# Substitutions in a Minibinder Against a Legionella Acetyltransferase

The target was the N-acetyltransferase GCN5 from Legionella.

Target sequence: MTFAQEFEPLDPKKHAIKEFDCGIDEMNKFMKKFAQKHAKQGISKTMVLTTNEYYSDKKEIAAYYTLSASTVKRKDIPSTSLPTYPIPVTMLARLAVDQKFQSKKLGTKSLIYALRHAMKLNDLGLSTHGLILDALDDNALKFYQKFDFFHPFPGNPLRLFVSMTELRKI

Starting binder sequence: MSPYEALLDAARRGDEEAYERASERLLEYARENGLYREFARKLRREIRSSDSEVRFDLLMMWMLIADAEHDAEEAR

Folding the sequences together gives this model.
């Protein structure tokens, strides 16, 4: 069993969405019922990492992340020089790893690819000041806080921010 | 070639398969020799001096080292 080298866009004709199980019902439900629907509606984009295993001619999904567009208030992020209107950001809306693969650092790999994706969008001309995410719970928060560049929002410690400037100089 | 030098070489050549093998070797070597912090520092310096393509690979390795270091500290 091997993992694919890259994340690719979710495609229900190629990927075994019904078999994905990260152990969290809400995240499983999103993959099964909403990820493709939201992509078709232009609301968010879900990227999957596959294995070389198959379920009924569809590739097994090891992990996924979901990006969307969002804004934040200047007062909620660490900066003194930004405009006072809503600041454009990329949102890492979801990140999940199938239970079978959670000991293999795929959460960290998925995060890295999501950050790369956000930076590539910025390089191609979609101006965003940074990336935000919402940790589902304290365990998810502990995972993200392993890395020293996320800054919690004032009054909402489960929401984290990192600027594009910080990402480029880590 | 050391595990660290092998990782840098693979990243600079854009050889994804060599990079994957080198990253696994470096992580194992750091675990076996207690060198997480040393490699994290070296990687951070290299990241700051690298172009965007090499930087991504080095950032990936740095984050994997940080994750592994955190897990090792939790076990103590």
């Amino acid at each position: 069993m091997t993992f694919a080298q890259e994340f690719e866009p979710l495609d229900p004709k190629k990927h075994a969405i019904k078999e994905f199980d990260c152990g969290i019902d809400e995240m499983n439900k999103f993959m099964k019922k909403f990820a493709q629907k939201h992509a078709k509606q232009g609301i968010s984009k879900t990227m999957v990492l596959t294995t070389n295993e198959y379920y009924s001619d569809k590739k097994e999904i090891a992990a996924y992340y979901t990006l969307s567009a969002s804004t934040v208030k200047r007062k909620d992020i660490p900066s003194t020089s930004l405009p006072t209107y809503p600041i454009p950001v990329t949102m890492l809306a979801r990140l999940a790893v199938d239970q079978k693969f959670q000991s293999k650092k795929l959460g960290t790999k998925s995060l890295i690819y999501a950050l790369r994706h956000a930076m590539k969008l910025n390089d191609l001309g979609l101006s965003t000041h940074g990336l935000i995410l919402d940790a589902l719970d304290d365990n998810a928060l502990k995972f993200y806080q392993k890395f020293d560049f996320f800054h919690p929002f004032p009054g909402n410690p489960l929401r984290l921010f990192v600027s594009m400037t910080e990402l480029r100089k880590i | 070639m050391s595990p660290y030098e092998a990782l840098l070489d693979a990243a600079r050549r854009g050889d994804e398969e060599a990079y994957e093998r080198a990253s696994e070797r470096l992580l194992e070597y750091a675990r076996e020799n207690g060198l997480y912090r040393e490699f994290a520092r070296k990687l951070r310096r290299e990241i700051r001096s690298s172009d965007s393509e090499v930087r991504f690979d080095l950032l990936m390795m740095w984050m994997l080292i940080a994750d592994a270091e955190h897990d090792a500290e939790e076990a103590r």

All structures and outcomes below were computed, and none was confirmed by experiment.

## Around the target's C-terminus

The W62E mutant was predicted to bind far more weakly than the starting design, which served as the baseline. Trp62, on the binder's fourth helix, had rested against target Asp148, Phe149 and Ile170, and the mutant could not be placed reliably. Glutamate probably failed to cover this largely nonpolar patch, and it would also have brought negative charge near Asp148.

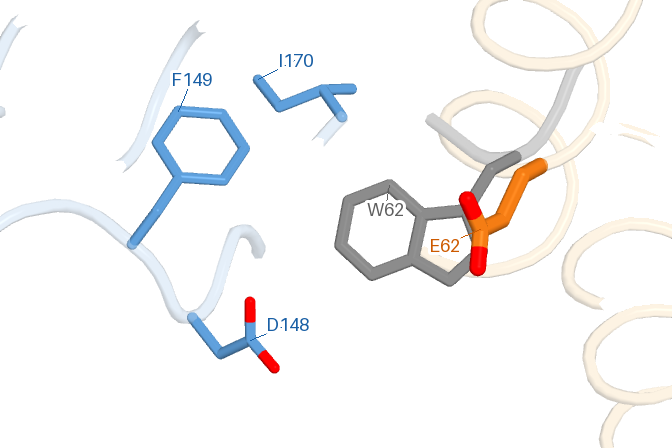
W62E beside Asp148, Phe149 and Ile170, with the old side chain in gray, the new one in orange and target residues in blue. Only one of the repeated predictions is pictured each time, with dashes for its possible hydrogen bonds; the text follows the consensus of the predictions, so the two can differ.

Predicted affinity decreased when I47T, L64M and A66F were made together. In the baseline, binder Ile47 grazed target Ile170, Leu64 lay against target Thr108, and Ala66 just reached target Lys146 and Phe147. No dependable complex emerged, so the loss could not be assigned to any one substitution.

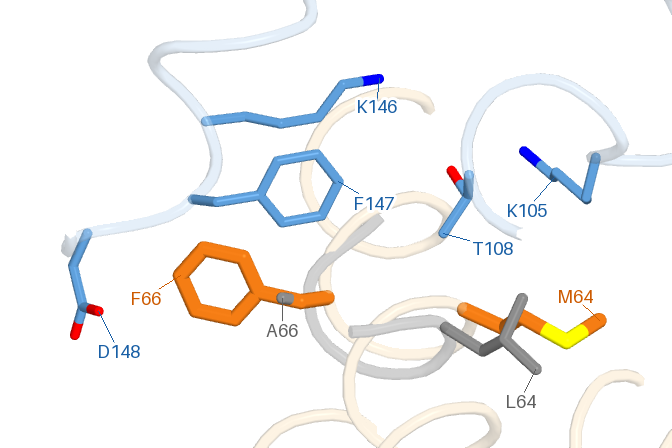
A66F and L64M with target Lys105, Thr108, Lys146, Phe147 and Asp148.

The R55I substitution had a favorable effect on modelled binding, and this mutant became the baseline. Isoleucine gave up a hydrogen bond to the backbone of target Arg168 but still packed against that residue. On the binder's third helix, Ile47 now pressed against target Lys169 and Ile170, and Arg48 bonded to the Ile170 backbone, although some contacts elsewhere lapsed. Removing a positive charge beside Arg168 may have helped this region settle.

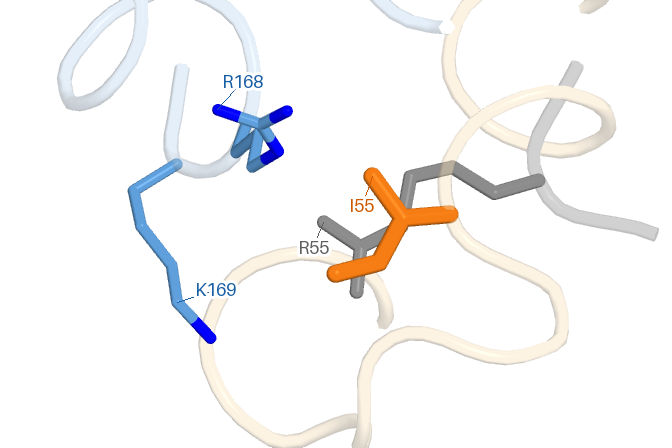
R55I with target Arg168 and Lys169.

## The central helical face

Adding L59F and M60T was expected to improve binding, and both were carried into the baseline. Binder Leu59 had touched target Leu167 and Ile170; the larger phenylalanine also reached Leu115, Arg116 and Met119. Thr60 kept methionine's contact with target Ile112 and added a hydrogen bond to Arg116, which also gained a salt bridge from binder Asp57. Fuller nonpolar packing and new polar partners were both plausible causes, but the substitutions were not tested separately.

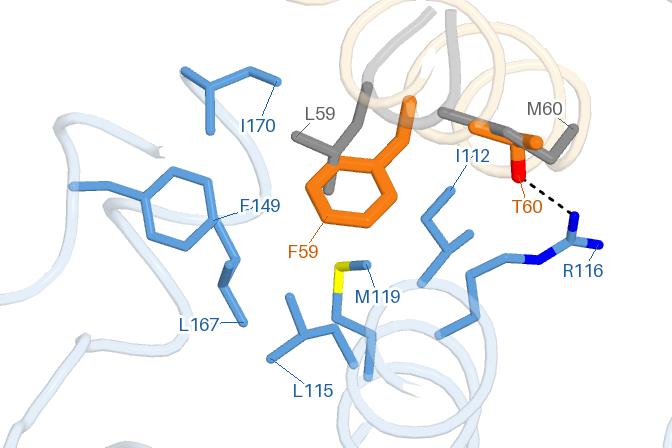
L59F and M60T among target Ile112, Leu115, Arg116, Met119, Leu167 and Ile170.

The F56D mutant was a weaker predicted binder than the baseline. The ring of binder Phe56 had covered target Arg116, Met119 and Lys120, whereas aspartate reached only Arg116, and the bridge from binder Asp57 disappeared. Long basic side chains offer nonpolar stems as well as charged tips, and the small acid apparently left that surface uncovered.

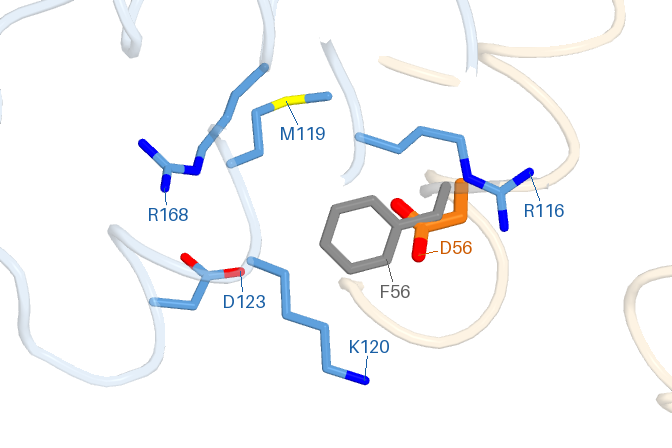
F56D with target Arg116, Met119 and Lys120.

When E16R accompanied F56D, predicted affinity stayed near that of the baseline, which was retained. Glu16, on the binder's second helix, had sat near the like-charged target Glu6; arginine removed that pairing but only brushed Gln5. Asp56 again lacked the ring's wider packing, though this time it formed a salt bridge with target Arg116 while Asp57 lost its own. Comparison with F56D alone suggested that E16R offset the cost.

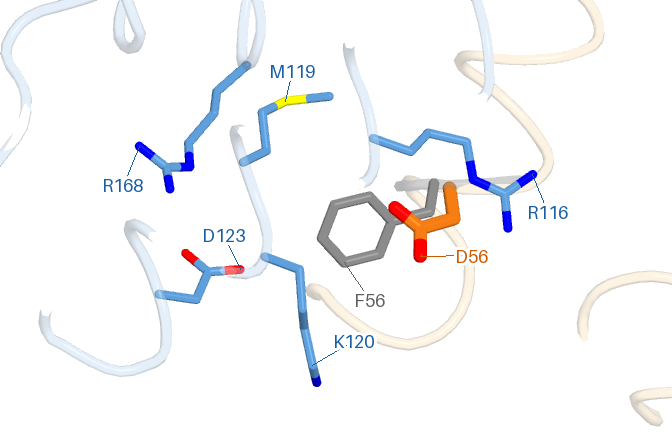
F56D, from the mutant also carrying E16R, with target Arg116, Met119 and Lys120.

## Around target Lys105 and Thr108

The combination of E20D and D71N was strongly unfavorable for predicted binding. Binder Glu20 had leaned on target Gln5, and Asp71 had formed salt bridges with target Lys105 and Lys146. The mutant's position was uncertain. Neutralizing an acid between lysines could have been costly, but the shortening at position 20 could not be excluded as a cause.

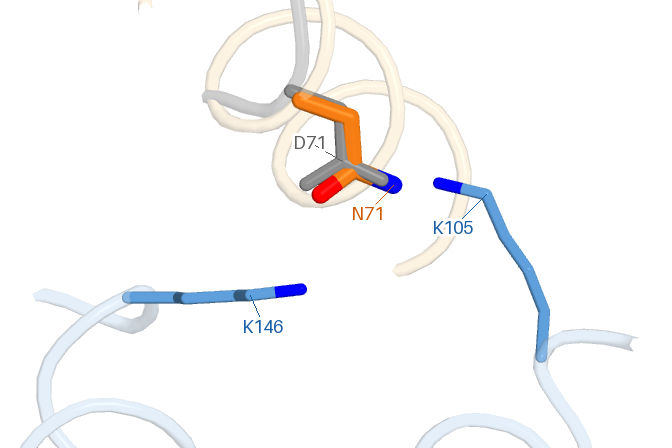
D71N with target Lys105 and Lys146, the mutant superimposed on the baseline's pose.

On its own, L64F was expected to compromise binding. Binder Leu64 had touched target Ile112, and phenylalanine extended to Thr108 and Lys109 as well, while the bridge between binder Asp57 and target Arg116 was lost. More contact did not mean a better fit; the ring may have disturbed the seating of the helix.

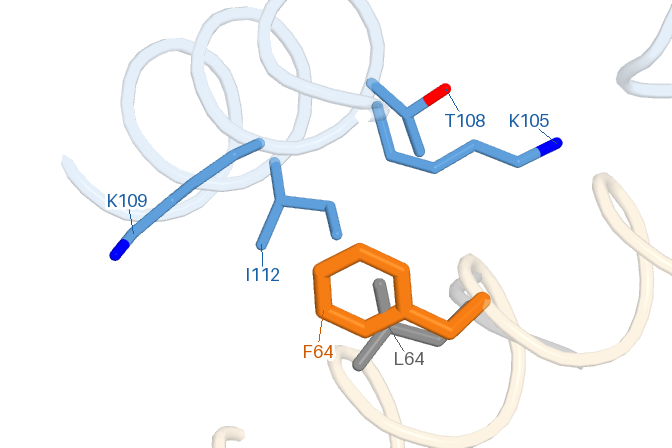
L64F with target Thr108, Lys109 and Ile112.

## The target's last helix and its neighbors

The mutant carrying R48Y and F59M was a much poorer predicted binder than the baseline, with no trustworthy pose. Binder Arg48 had hydrogen-bonded to the backbone of target Lys169 and Ile170, and Phe59 had filled the space among target Leu115, Arg116, Met119, Leu167 and Ile170. Losing either arginine's hydrogen-bond donors or the rigid ring could have been responsible.

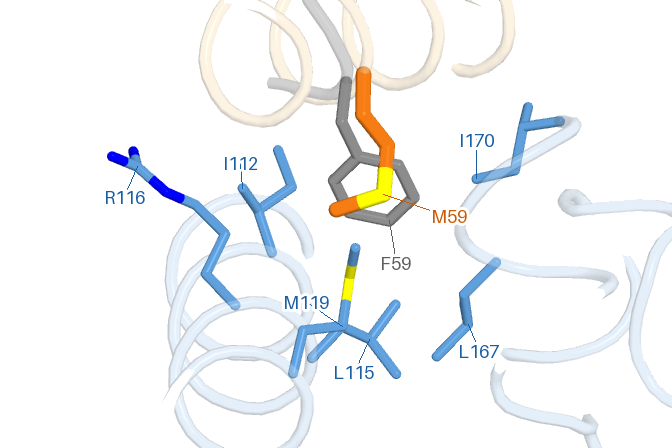
F59M with target Leu115, Arg116, Met119, Leu167 and Ile170.

Predicted affinity was maintained after the reversion I55R, and the baseline kept isoleucine. By now binder Ile55 had no lasting contact with the target, and arginine merely placed a like charge near target Arg168. The earlier advantage of isoleucine thus seemed to depend on its surroundings, which L59F and M60T had since altered.

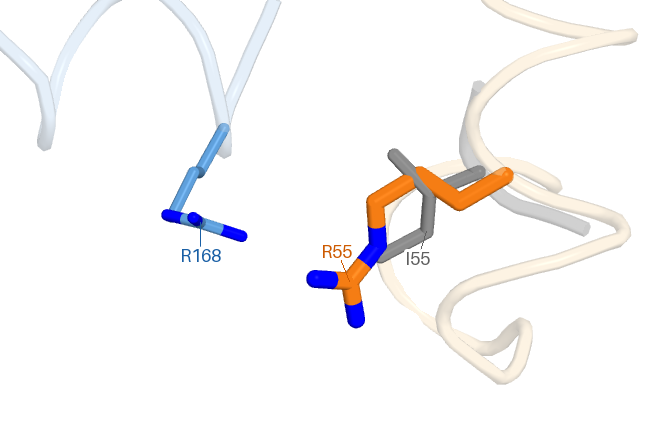
I55R beside target Arg168.

Together, E17K and F56Y had a severely unfavorable effect on modelled binding. Binder Glu17 had only skimmed target Gln5, whereas Phe56 lay across target Arg116, Met119 and Lys120. The mutant yielded no credible arrangement, leaving it unclear whether the charge reversal or the added hydroxyl was at fault.

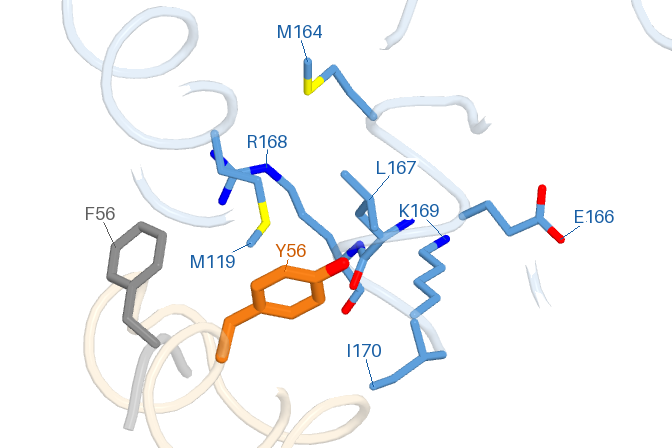
F56Y with target Met119, Leu167 and Arg168, the mutant superimposed on the baseline's pose.

Introducing E17D and I47Q was expected to impair binding greatly. Binder Asp17, like glutamate, scarcely met target Gln5. Gln47 exchanged isoleucine's packing on target Ile170 for hydrogen bonds to the Leu167 and Ile170 backbone and contact with Arg168, while binder Asp71 lost its bridge to target Lys146. The polar bonds may have been a poor replacement for nonpolar packing, although E17D could have contributed.

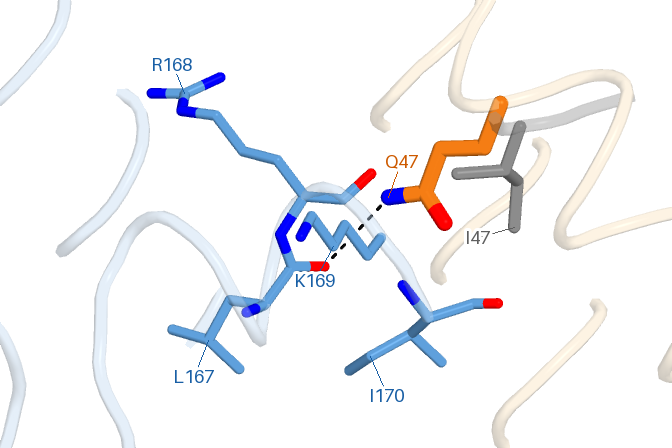
I47Q with target Leu167, Arg168, Lys169 and Ile170.

The W62Y mutant was predicted to bind less well than the baseline. Binder Trp62 had spanned target Phe149 and Ile170, but tyrosine retained only Ile170. Taken with W62E, this suggested that the site needed the breadth of the indole ring as well as its nonpolar character.

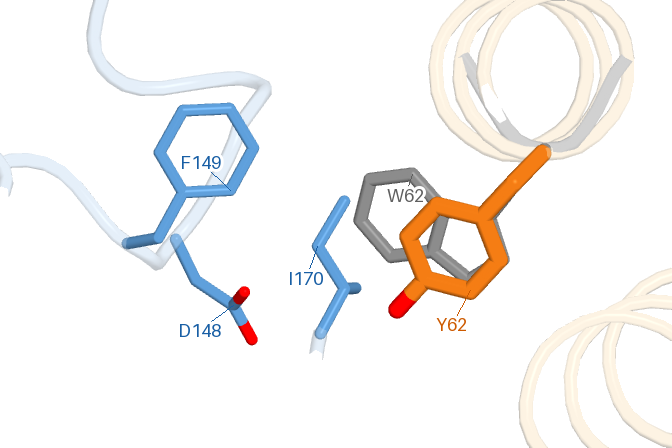
W62Y with target Asp148, Phe149 and Ile170.

With R44K, R48E and H70E combined, computed affinity fell sharply and the pose became unreliable. Binder Arg44 had paired with target Asp148 and, like Arg48, bonded to the backbone at the target's C-terminus; binder His70 had rested on target Lys146. Lysine offers fewer hydrogen-bonding options than arginine, and glutamate cannot donate to a backbone carbonyl, but the individual effects remained unresolved.

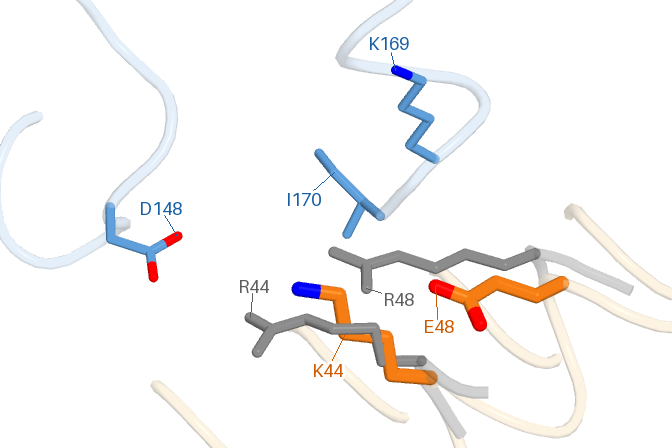
R44K and R48E with target Asp148, Lys169 and Ile170.

The single substitution I47V was highly unfavorable for predicted binding. Binder Ile47 had packed against target Ile170, and with valine no convincing complex was obtained. Losing one methylene group may have loosened a close fit, although that contact alone hardly explained so large an effect.

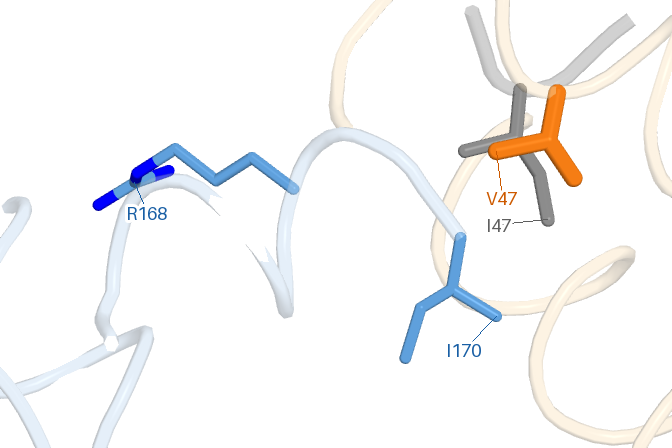
I47V with target Arg168 and Ile170.

The pair E20S and I47E was expected to weaken binding drastically, and it left the binder's placement in doubt. Serine shortened the binder side chain that had met target Gln5, while glutamate put a charge where isoleucine had met target Ile170. The result agreed with a need for isoleucine at position 47 without isolating it.

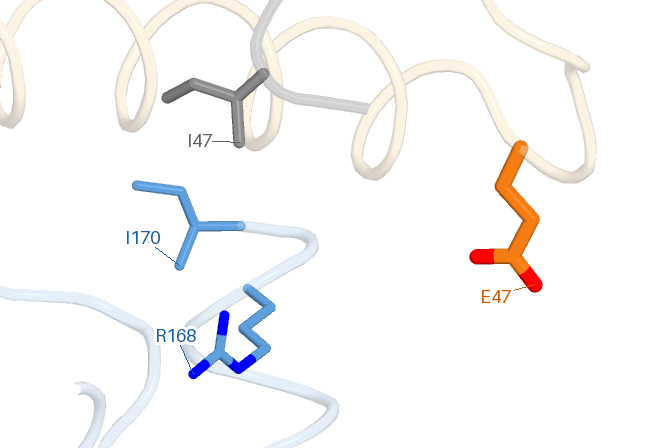
I47E with target Arg168 and Ile170, the mutant superimposed on the baseline's pose.

## The charged rim

The mutant combining E16R, R41E and I55R was a stronger predicted binder and became the baseline. Binder Arg16 replaced a like-charge pairing with a salt bridge to target Glu6. Binder Arg55, unlike isoleucine, bridged to target Asp123, though it lay near Arg168. Position 41, on the third helix, made no persistent target contact with either residue. Better charge matching was a likely explanation, but I55R alone had been neutral, and neither of the other substitutions was tested singly.

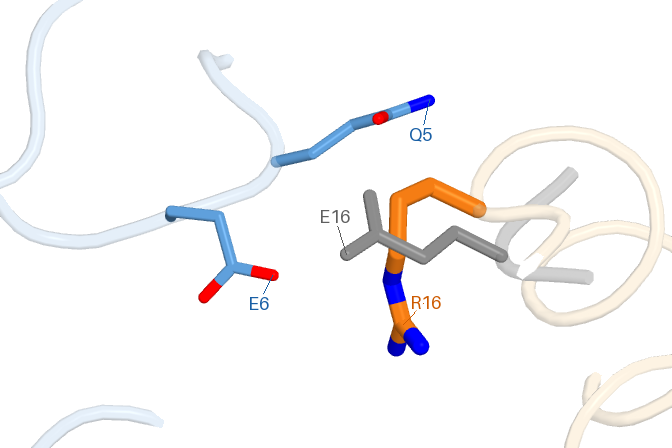
E16R with target Gln5 and Glu6.

Predicted affinity dropped steeply following D67T. Binder Asp67 had formed salt bridges with target Lys105 and Lys146 while touching Thr108 and Phe147. Threonine hydrogen-bonded to Thr108 and packed against it and Lys146, but had no charge to offer. The binder shifted, with Phe56 leaving target Met119, suggesting that the aspartate had helped hold the whole helix in register.

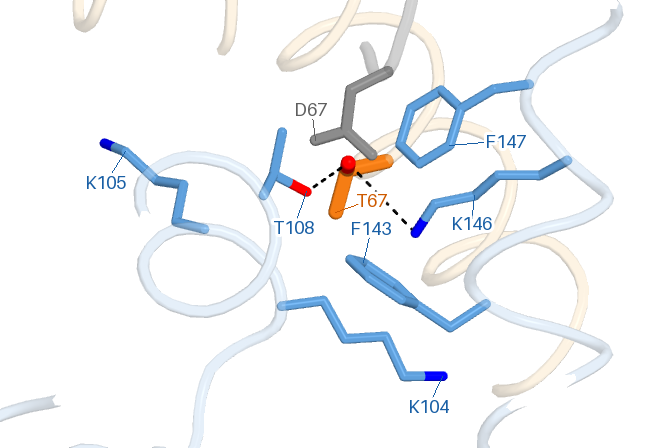
D67T with target Lys105, Thr108, Lys146 and Phe147.

## What the target asks of a binder

The best design carried E16R, R41E, L59F and M60T, with position 55 restored to arginine. Its interface was modelled with confidence, and it was predicted to bind far better than the starting design.

Final binder sequence: MSPYEALLDAARRGDREAYERASERLLEYARENGLYREFAEKLRREIRSSDSEVRFDLFTMWMLIADAEHDAEEAR

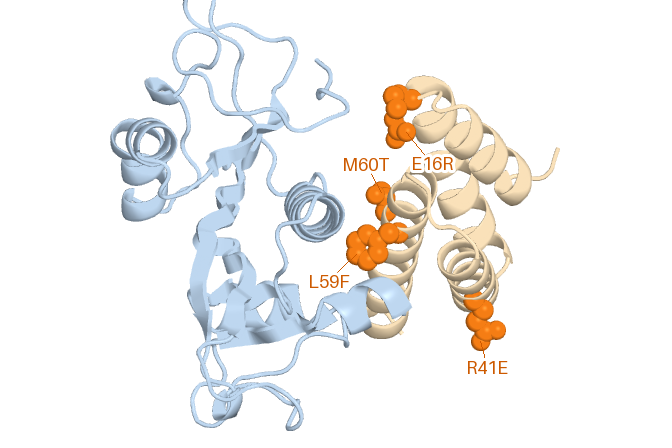
The final complex, with the target in pale blue, the binder in pale orange and side chains that differ from the start as orange spheres.

The predictions favored a nonpolar core on the binder's fourth helix: Phe56 across target Arg116, Met119 and Lys120, Phe59 reaching Leu115 and Leu167, and Trp62 spanning Phe149 and Ile170. Binder Leu64 and the untested Met63 packed against target Ile112, as did Thr60, which also bonded to Arg116. From the third helix, full-length Ile47 was preferred beside target Ile170.

Around this core, the models favored complementary polar groups. Binder Asp67 and Asp71 met target Lys105 and Lys146, and Asp57 met Arg116. Binder Arg44 and Arg48 bonded to the target's C-terminal backbone, while Arg16 and Arg55 paired with target Glu6 and Asp123. Among these, the evidence was clearest for Asp67, and position 55 tolerated either isoleucine or arginine.

The predictions argued against shrinking binder residues 47, 56 or 62, placing a bulky ring at 64, or removing the negative charge at 67.